# Mutating a nanobody against a RelE/ParE family toxin

The target, a type II toxin-antitoxin system RelE/ParE family toxin from Pseudomonadota: MPRVDLTHDADDDLEKIFDHLARFDAKNAAAKVREIHRELSVLAQSPMIGRPLSGDIRELLIGKRPHGYTARYRYTRGGIVLILSIRSQRQG

The starting nanobody, which serves as the binder: QVQLVESGGGLVQAEGSLRLSCLVSGDILDVYTLGWYRQAPGKQREFVARINSLGNTYYADSVRGRFTISKDNSKKTLYLQMGSLQPEDTAVYYCRLGIYRAYWGQGTQVTVSS

The predicted pose of the binder on its target:
Amino acid sequence: MPRVDLTHDADDDLEKIFDHLARFDAKNAAAKVREIHRELSVLAQSPMIGRPLSGDIRELLIGKRPHGYTARYRYTRGGIVLILSIRSQRQG
Amino acid sequence: QVQLVESGGGLVQAEGSLRLSCLVSGDILDVYTLGWYRQAPGKQREFVARINSLGNTYYADSVRGRFTISKDNSKKTLYLQMGSLQPEDTAVYYCRLGIYRAYWGQGTQVTVSS
């Protein structure tokens, strides 16, 4: 099964998401990040589940619009699932 | 409000081993990137090892194969297992939490004698 890895930018995105939410409720913020981790872990077994965007980049929707997130990732068969960014769907 | 407390430093002979610990206040180890940095006298602080929120690990070339970073979320503790220590590993070792809004510990001294 392919490994799921985060780029430095994606790590940064998650910390910003946590910090933004934690201003209101740190417990709920941590729960949201754990939800994102769980959804990303699905890609280890189903790396083609995200919809194709451009080239080898795919998009995974996490949670429900407009309060969810979008993960963009790169996957090539036999390769690593590399998470490139995590963005709020509200801007989207 | 985040507090980081390093421990486990000390004096060790060359080729020896040491395990550093960093106790983190709060249940946040699975949210942030965590890392170890070190600073020898008269030198700039340098990266040693990092573990991200998914558990992926990264090492400076100078320590790869000798050091292992890990964490235990239930104990709220980040670890650095240091093996095959050499005198050039002598430094104050710092725990770091976060990427863009980083928090630092006070540091723990590691001294490797020849």

The site spans the target's helical residues from His8 to Ser41 and a strand running from Val4 to Leu6. At the start, the binder's CDR1 loop lies against Glu15, Phe18 and Arg34, CDR2 reaches the strand, Asp11 and His37, and CDR3 follows the helix from His8 to Lys16. Numbering is sequential along each chain and follows no antibody scheme. All structures and outcomes here are computed predictions, and no binding was measured.

## Round 1: valine 31 to isoleucine

Changing valine 31 to isoleucine in CDR1 is predicted to stabilize the complex, and the mutation is kept. Val31 rests against the target's Phe18 and Val33, and the longer isoleucine also reaches Ala30. The extra carbon probably fills this nonpolar patch more completely.

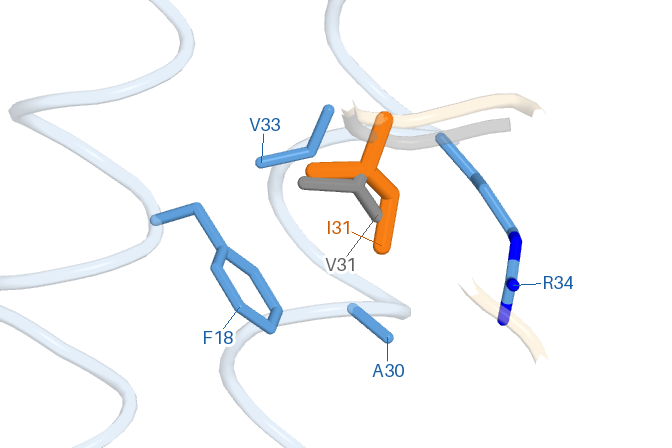
Valine 31 to isoleucine by Phe18, Ala30, Val33 and Arg34, with the old side chain gray, the new one orange and target residues blue. The close-ups each come from a single predicted structure, whose polar contacts are dashed; the discussion ignores those that don't recur across predictions.

## Round 2: serine 53 to tyrosine

With serine 53 changed to tyrosine in CDR2, the modelled interaction gets weaker, so serine stays. The ring meets the target's Leu6, Leu14 and His37, but the serine's hydrogen bond to His37 disappears, and the binder's Leu54 loses touch with that histidine. Added bulk seems a poor trade for a well-placed hydroxyl.

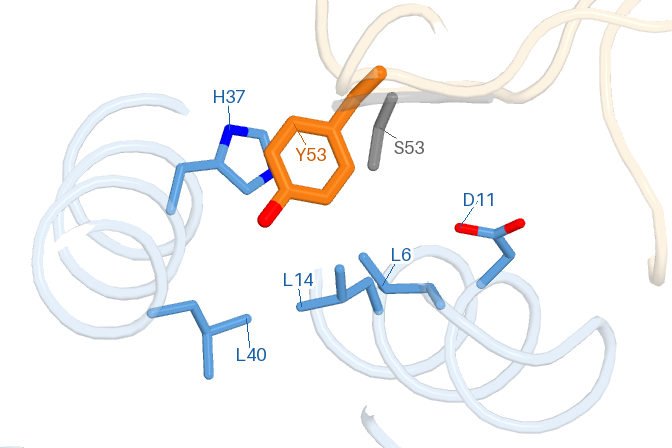
Serine 53 to tyrosine, with the target's Leu6, Leu14 and His37.

## Round 3: glycine 98 to valine

Glycine 98 to valine, in CDR3, scores far below the best design so far and is dropped. The glycine only grazes the target's Glu15, and the variant cannot be placed reliably on the target. A branched side chain may crowd the loop or restrict its backbone.

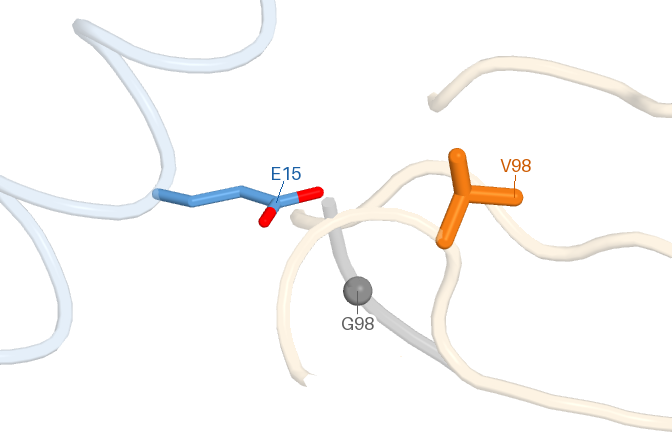
Glycine 98 to valine near the target's Glu15, overlaid on the earlier design's pose.

## Round 4: isoleucine 28 to aspartate

Isoleucine 28 to aspartate, in CDR1, is expected to reduce affinity sharply and is discarded. Ile28 has little contact with the target, just brushing Phe18. The aspartate forms a salt bridge with the target's Arg34, but the binder's Asp27 loses its salt bridge and backbone hydrogen bond to that arginine, and Tyr32 loses its bond to the target's Asp19. The isoleucine may help hold CDR1 in shape.

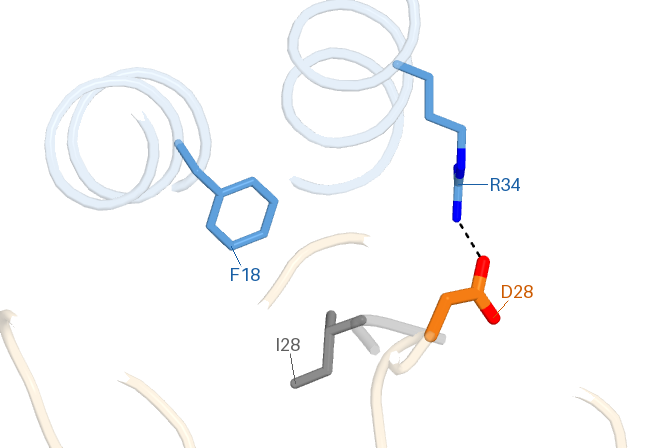
Isoleucine 28 to aspartate, with the target's Phe18 and Arg34.

## Round 5: asparagine 56 to glutamine and isoleucine 99 to tyrosine

Together, asparagine 56 to glutamine in CDR2 and isoleucine 99 to tyrosine in CDR3 are predicted to destabilize the complex, and neither is kept. Gln56 trades a hydrogen bond to the target's Asp5 for one to the Val4 backbone. Tyr99 still lies against the target's His8 and Asp12, but gives up the isoleucine's packing with Asp11 and Glu15. Either mutation could be responsible.

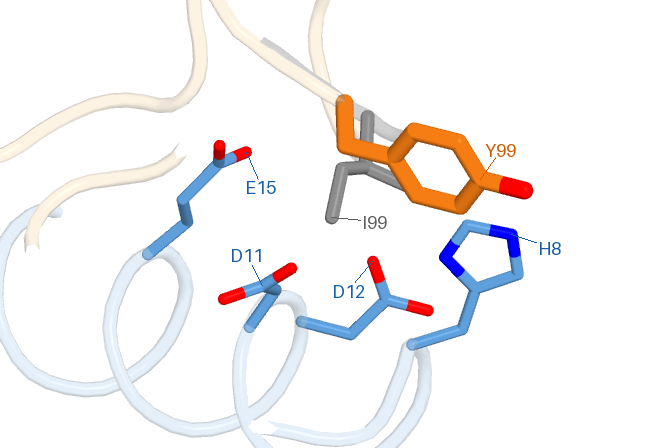
Isoleucine 99 to tyrosine, with the target's His8, Asp11, Asp12 and Glu15.

## Round 6: asparagine 56 to tyrosine and tyrosine 100 to phenylalanine

Pairing asparagine 56 to tyrosine with tyrosine 100 to phenylalanine weakens the modelled interaction, and both are dropped. Tyr56 spreads over the target's Arg3, Val4 and Asp5, bonding to the Val4 backbone in place of Asp5, while the binder's Leu54 loses Val4. In CDR3, either ring at position 100 only skims the target's Asp12 and Glu15. The visible changes lie in CDR2, though the two effects cannot be separated.

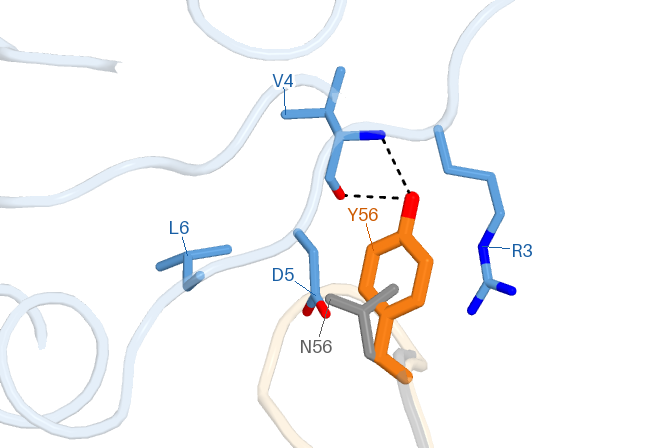
Asparagine 56 to tyrosine beside the target's Arg3, Val4, Asp5 and Leu6.

## Round 7: serine 53 to lysine

Serine 53 to lysine scores below the best design so far and is set aside. The lysine forms salt bridges with the target's Asp11 and Glu15, yet the hydrogen bond to His37 goes, as does the bond from the binder's Tyr32 to Asp19. As with tyrosine, a large residue may fit poorly here, even when its charge complements the target.

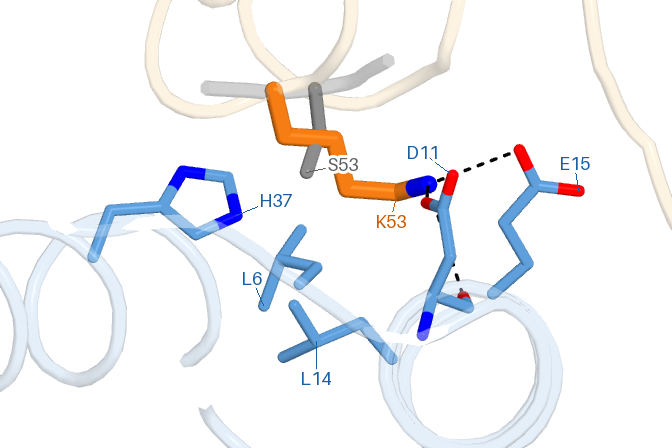
Serine 53 to lysine among the target's Asp11, Leu14, Glu15 and His37.

## Round 8: threonine 33 to histidine and leucine 54 to histidine

Threonine 33 to histidine in CDR1, with leucine 54 to histidine in CDR2, is predicted to destabilize the complex severely, so both are discarded. Before the mutations, the backbone of Thr33 bonds to the target's Glu15, and Leu54 nestles against Val4, Leu6 and His37. Afterwards, no trustworthy arrangement emerges. Polar rings could be too bulky at one position or both.

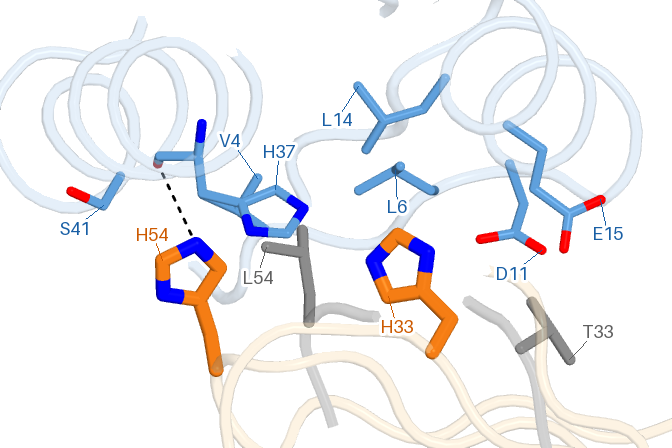
Threonine 33 and leucine 54 to histidine, with the target's Val4, Leu6, Glu15 and His37.

## Round 9: leucine 54 to lysine

Leucine 54 to lysine is expected to reduce affinity, and leucine remains. Of the leucine's partners on the target, lysine retains Leu6 but loses Val4 and His37. A flexible, charged chain probably suits this largely nonpolar spot less well than a branched hydrocarbon.

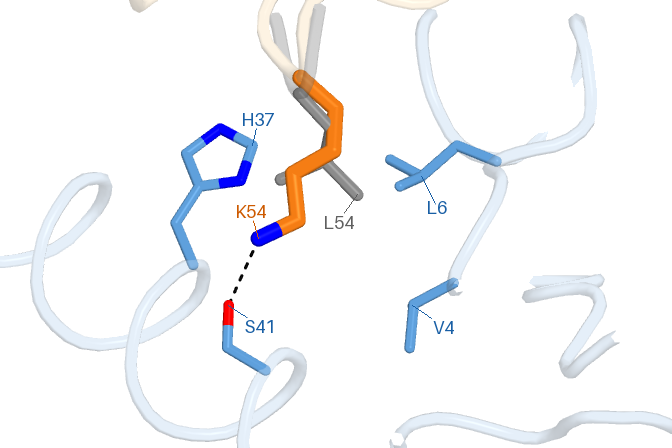
Leucine 54 to lysine, with the target's Val4, Leu6 and His37.

## Round 10: tyrosine 58 to glutamate

Tyrosine 58 to glutamate, in CDR2, leaves the modelled interaction about the same and is not adopted. The tyrosine now sits at the fringe of the target's Asp5 and Leu6, whereas glutamate hydrogen-bonds to His8. Such a peripheral bond may be worth little more than the bonds to water that it replaces.

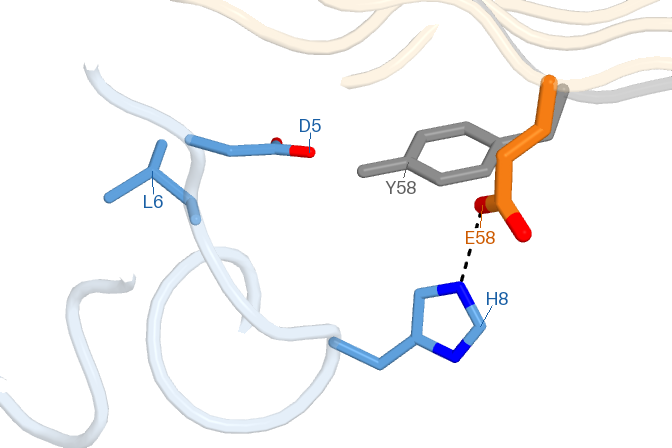
Tyrosine 58 to glutamate, with the target's Asp5, Leu6 and His8.

## Round 11: aspartate 27 to glutamine and asparagine 56 to histidine

With aspartate 27 changed to glutamine in CDR1 and asparagine 56 to histidine, the modelled interaction gets weaker, and neither is retained. His56 preserves the hydrogen bond and packing with the target's Asp5. Neutral Gln27 loses both the salt bridge and the backbone bond to the target's Arg34, and the binder's Ile31 slips off Ala30. The lost charge pair is a plausible cause, but it is not tested alone.

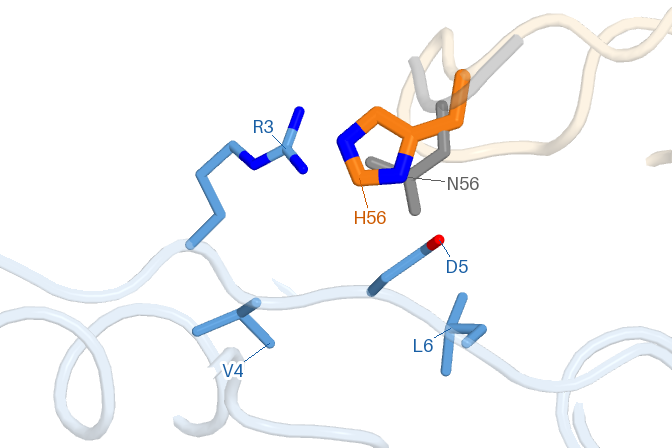
Asparagine 56 to histidine beside the target's Val4, Asp5 and Leu6.

## Round 12: threonine 33 to serine

Threonine 33 to serine is expected to enhance affinity and joins Ile31 in the best design so far. The backbone bond to the target's Glu15 persists. Nearby, the binder's Arg50 gains a salt bridge to Asp11, while its Asn52 exchanges packing with Asp11 for a hydrogen bond to Asp5. Removing a methyl group may give these neighbours room to settle.

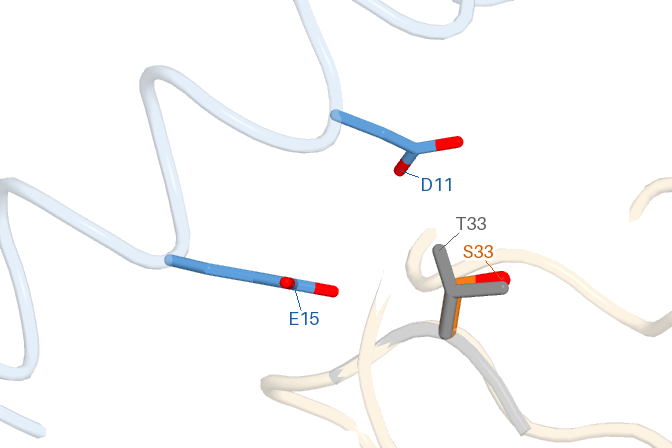
Threonine 33 to serine, with the target's Asp11 and Glu15.

## Round 13: asparagine 52 to tyrosine and tyrosine 100 to arginine

Asparagine 52 to tyrosine in CDR2, combined with tyrosine 100 to arginine, is predicted to stabilize the complex, and both are carried forward. Tyr52 leaves the target's Asp5 to hydrogen-bond with His8 and lie against His8 and Asp11. Arg100 gives up the tyrosine's bond to the target's Asp9 for a salt bridge with Asp12 and a backbone bond to Glu15, although it sits close to the positive Lys16.

The binder's Ser53 also gains bonds to Asp11, and Leu54 shifts from Val4 to Leu40, while the Ser33 bond and Arg50 salt bridge are lost. Arginine plausibly suits this acidic helix, but the gain belongs to the pair.

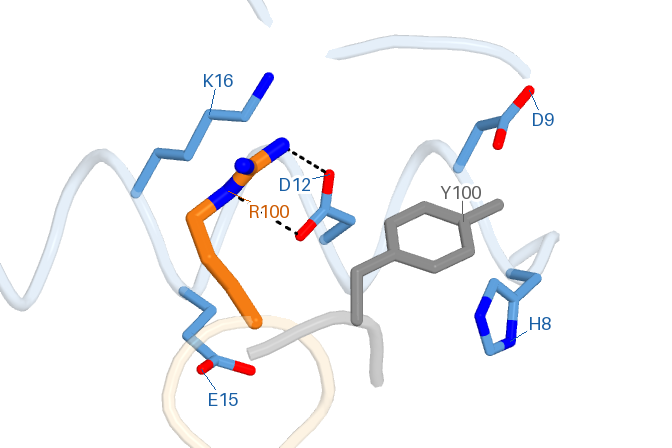
Tyrosine 100 to arginine, with the target's Asp9, Asp12, Glu15 and Lys16.

## Round 14: asparagine 56 to serine

Asparagine 56 to serine scores below the best design so far and is dropped. By now, Asn56 touches the target's Asp5 and hydrogen-bonds to the Leu6 backbone. Serine keeps only the Asp5 contact, probably because it is too short to reach the strand's backbone.

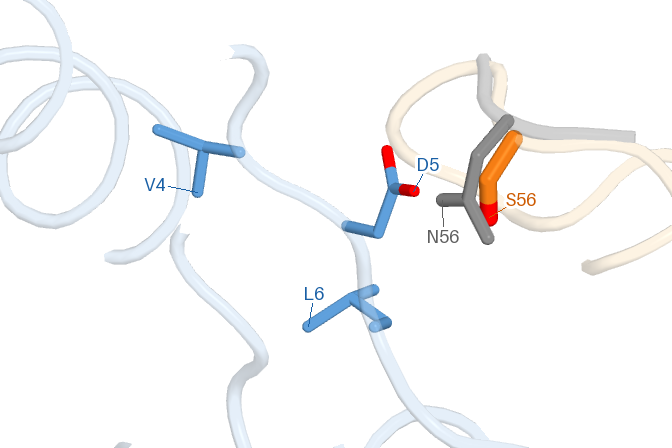
Asparagine 56 to serine, with the target's Val4, Asp5 and Leu6.

## Round 15: arginine 101 to histidine

Arginine 101 to histidine, in CDR3, makes little difference to predicted affinity, so arginine stays. Arg101 bonds through its backbone to the target's Glu15 but lies near the like-charged Arg23. Histidine sheds both interactions and hydrogen-bonds to Asp19, and these changes may roughly cancel.

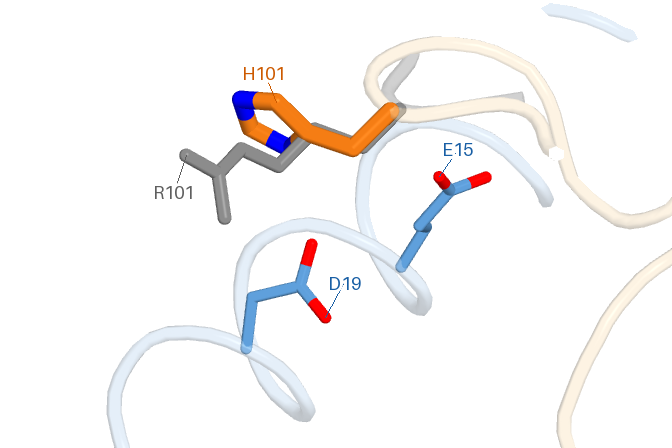
Arginine 101 to histidine, with the target's Glu15 and Asp19.

## Round 16: tyrosine 52 to leucine

Tyrosine 52 to leucine is predicted to destabilize the complex and is not kept. Leucine still meets the target's His8 and Asp11 and adds Leu6, but it cannot hydrogen-bond to His8. The binder's Arg50 takes up that bond, while Ile99 loses its His8 contact. A ring bearing a hydroxyl appears to suit this spot better than a purely nonpolar chain.

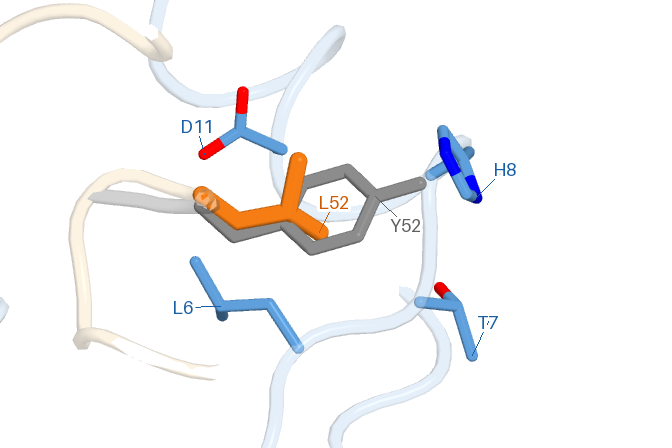
Tyrosine 52 to leucine, with the target's Leu6, His8 and Asp11.

## Round 17: glycine 98 to tyrosine

On changing glycine 98 to tyrosine, the modelled interaction gets much weaker, and glycine stays. The ring, like glycine, scarcely reaches the target's Glu15. The binder's Ser33 and Arg50 gain links to Asp11, but Ser53 loses its backbone bond there, Ile31 loses Val33 and Ile99 loses His8. Losses in all three loops suggest that the bulk disturbs their seating.

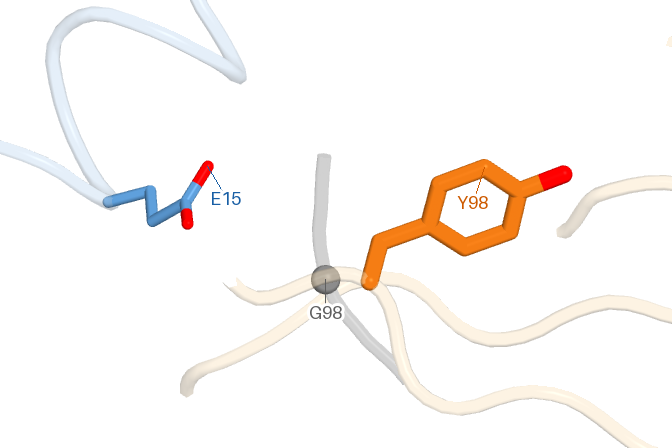
Glycine 98 to tyrosine near the target's Glu15.

## Round 18: tyrosine 32 to leucine and leucine 54 to tryptophan

Tyrosine 32 to leucine in CDR1, with leucine 54 to tryptophan, scores far below the best design so far, and both are discarded. Tyr32 had covered the target's Glu15 and Phe18 and bonded to Asp19, while Leu54 fitted against Leu6, His37 and Leu40. The variant's position on the target is too uncertain to interpret. The missing tyrosine, an oversized tryptophan or both could be the cause.

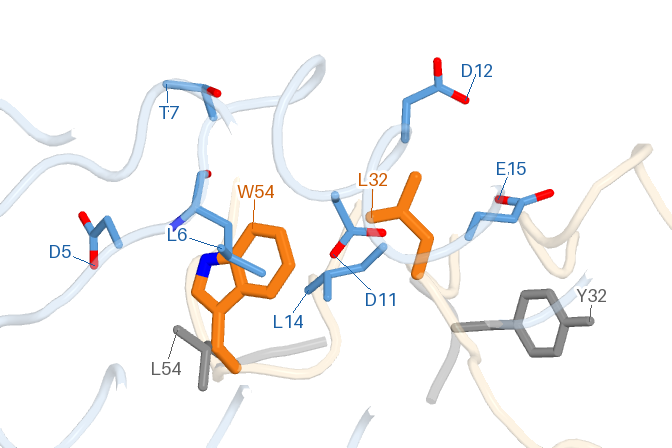
Tyrosine 32 to leucine and leucine 54 to tryptophan, overlaid on the earlier pose, with the target's Leu6, Asp11, Leu14 and Glu15.

## Round 19: glycine 98 to isoleucine

Glycine 98 to isoleucine is expected to reduce affinity greatly and is dropped. Its own contact with the target's Glu15 remains marginal. The binder's Ser33 and Arg50 again engage Asp11, but Ser53 loses its backbone bond there, and Ile99 leaves His8 and Asp11 for Glu15. Valine, tyrosine and isoleucine all fare badly, suggesting that the loop needs glycine's small size or flexibility.

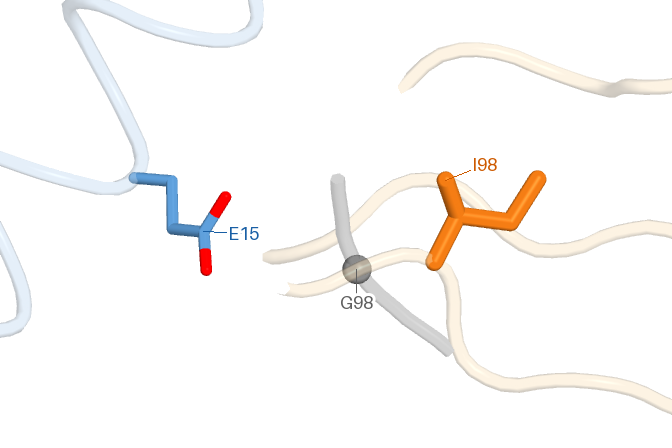
Glycine 98 to isoleucine near the target's Glu15.

## The final design

The best design overall comes from round 13 and carries Ile31, Ser33, Tyr52 and Arg100. It scores far above the starting nanobody, and its interface is predicted with confidence.

Its sequence: QVQLVESGGGLVQAEGSLRLSCLVSGDILDIYSLGWYRQAPGKQREFVARIYSLGNTYYADSVRGRFTISKDNSKKTLYLQMGSLQPEDTAVYYCRLGIRRAYWGQGTQVTVSS

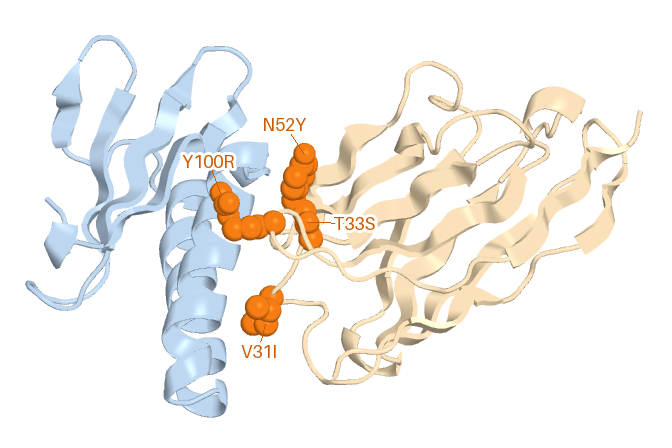
The whole final complex, with the target pale blue, the binder pale orange and side chains that differ from the start as orange spheres.

## What this target wants from a binder

The predictions favor branched nonpolar side chains at two anchors: binder position 31 against the target's Phe18, Ala30 and Val33, and position 54 against Leu6, His37 and Leu40. In the final model, the binder's Asp27 and Asp30 pair with the target's Arg34, and Tyr32 covers Phe18 while bonding to Asp19. Ile99 rests on the acidic helix, Arg100 pairs with the target's Asp12, and the CDR3 backbone bonds to Glu15.

Hydrogen bonding seems to need the right reach, with tyrosine at binder position 52 for His8, serine at 53 for Asp11 and His37, and asparagine at 56 for the strand. Small residues are favored at 33 and especially at 98, while 58 and 101 each tolerate the replacement tried.

The predictions argue against bulk at 53 or 98, lysine at 54 and aspartate at 28. New salt bridges that displace existing bonds score poorly here, and residues that hardly touch the target can still be among the costliest to change.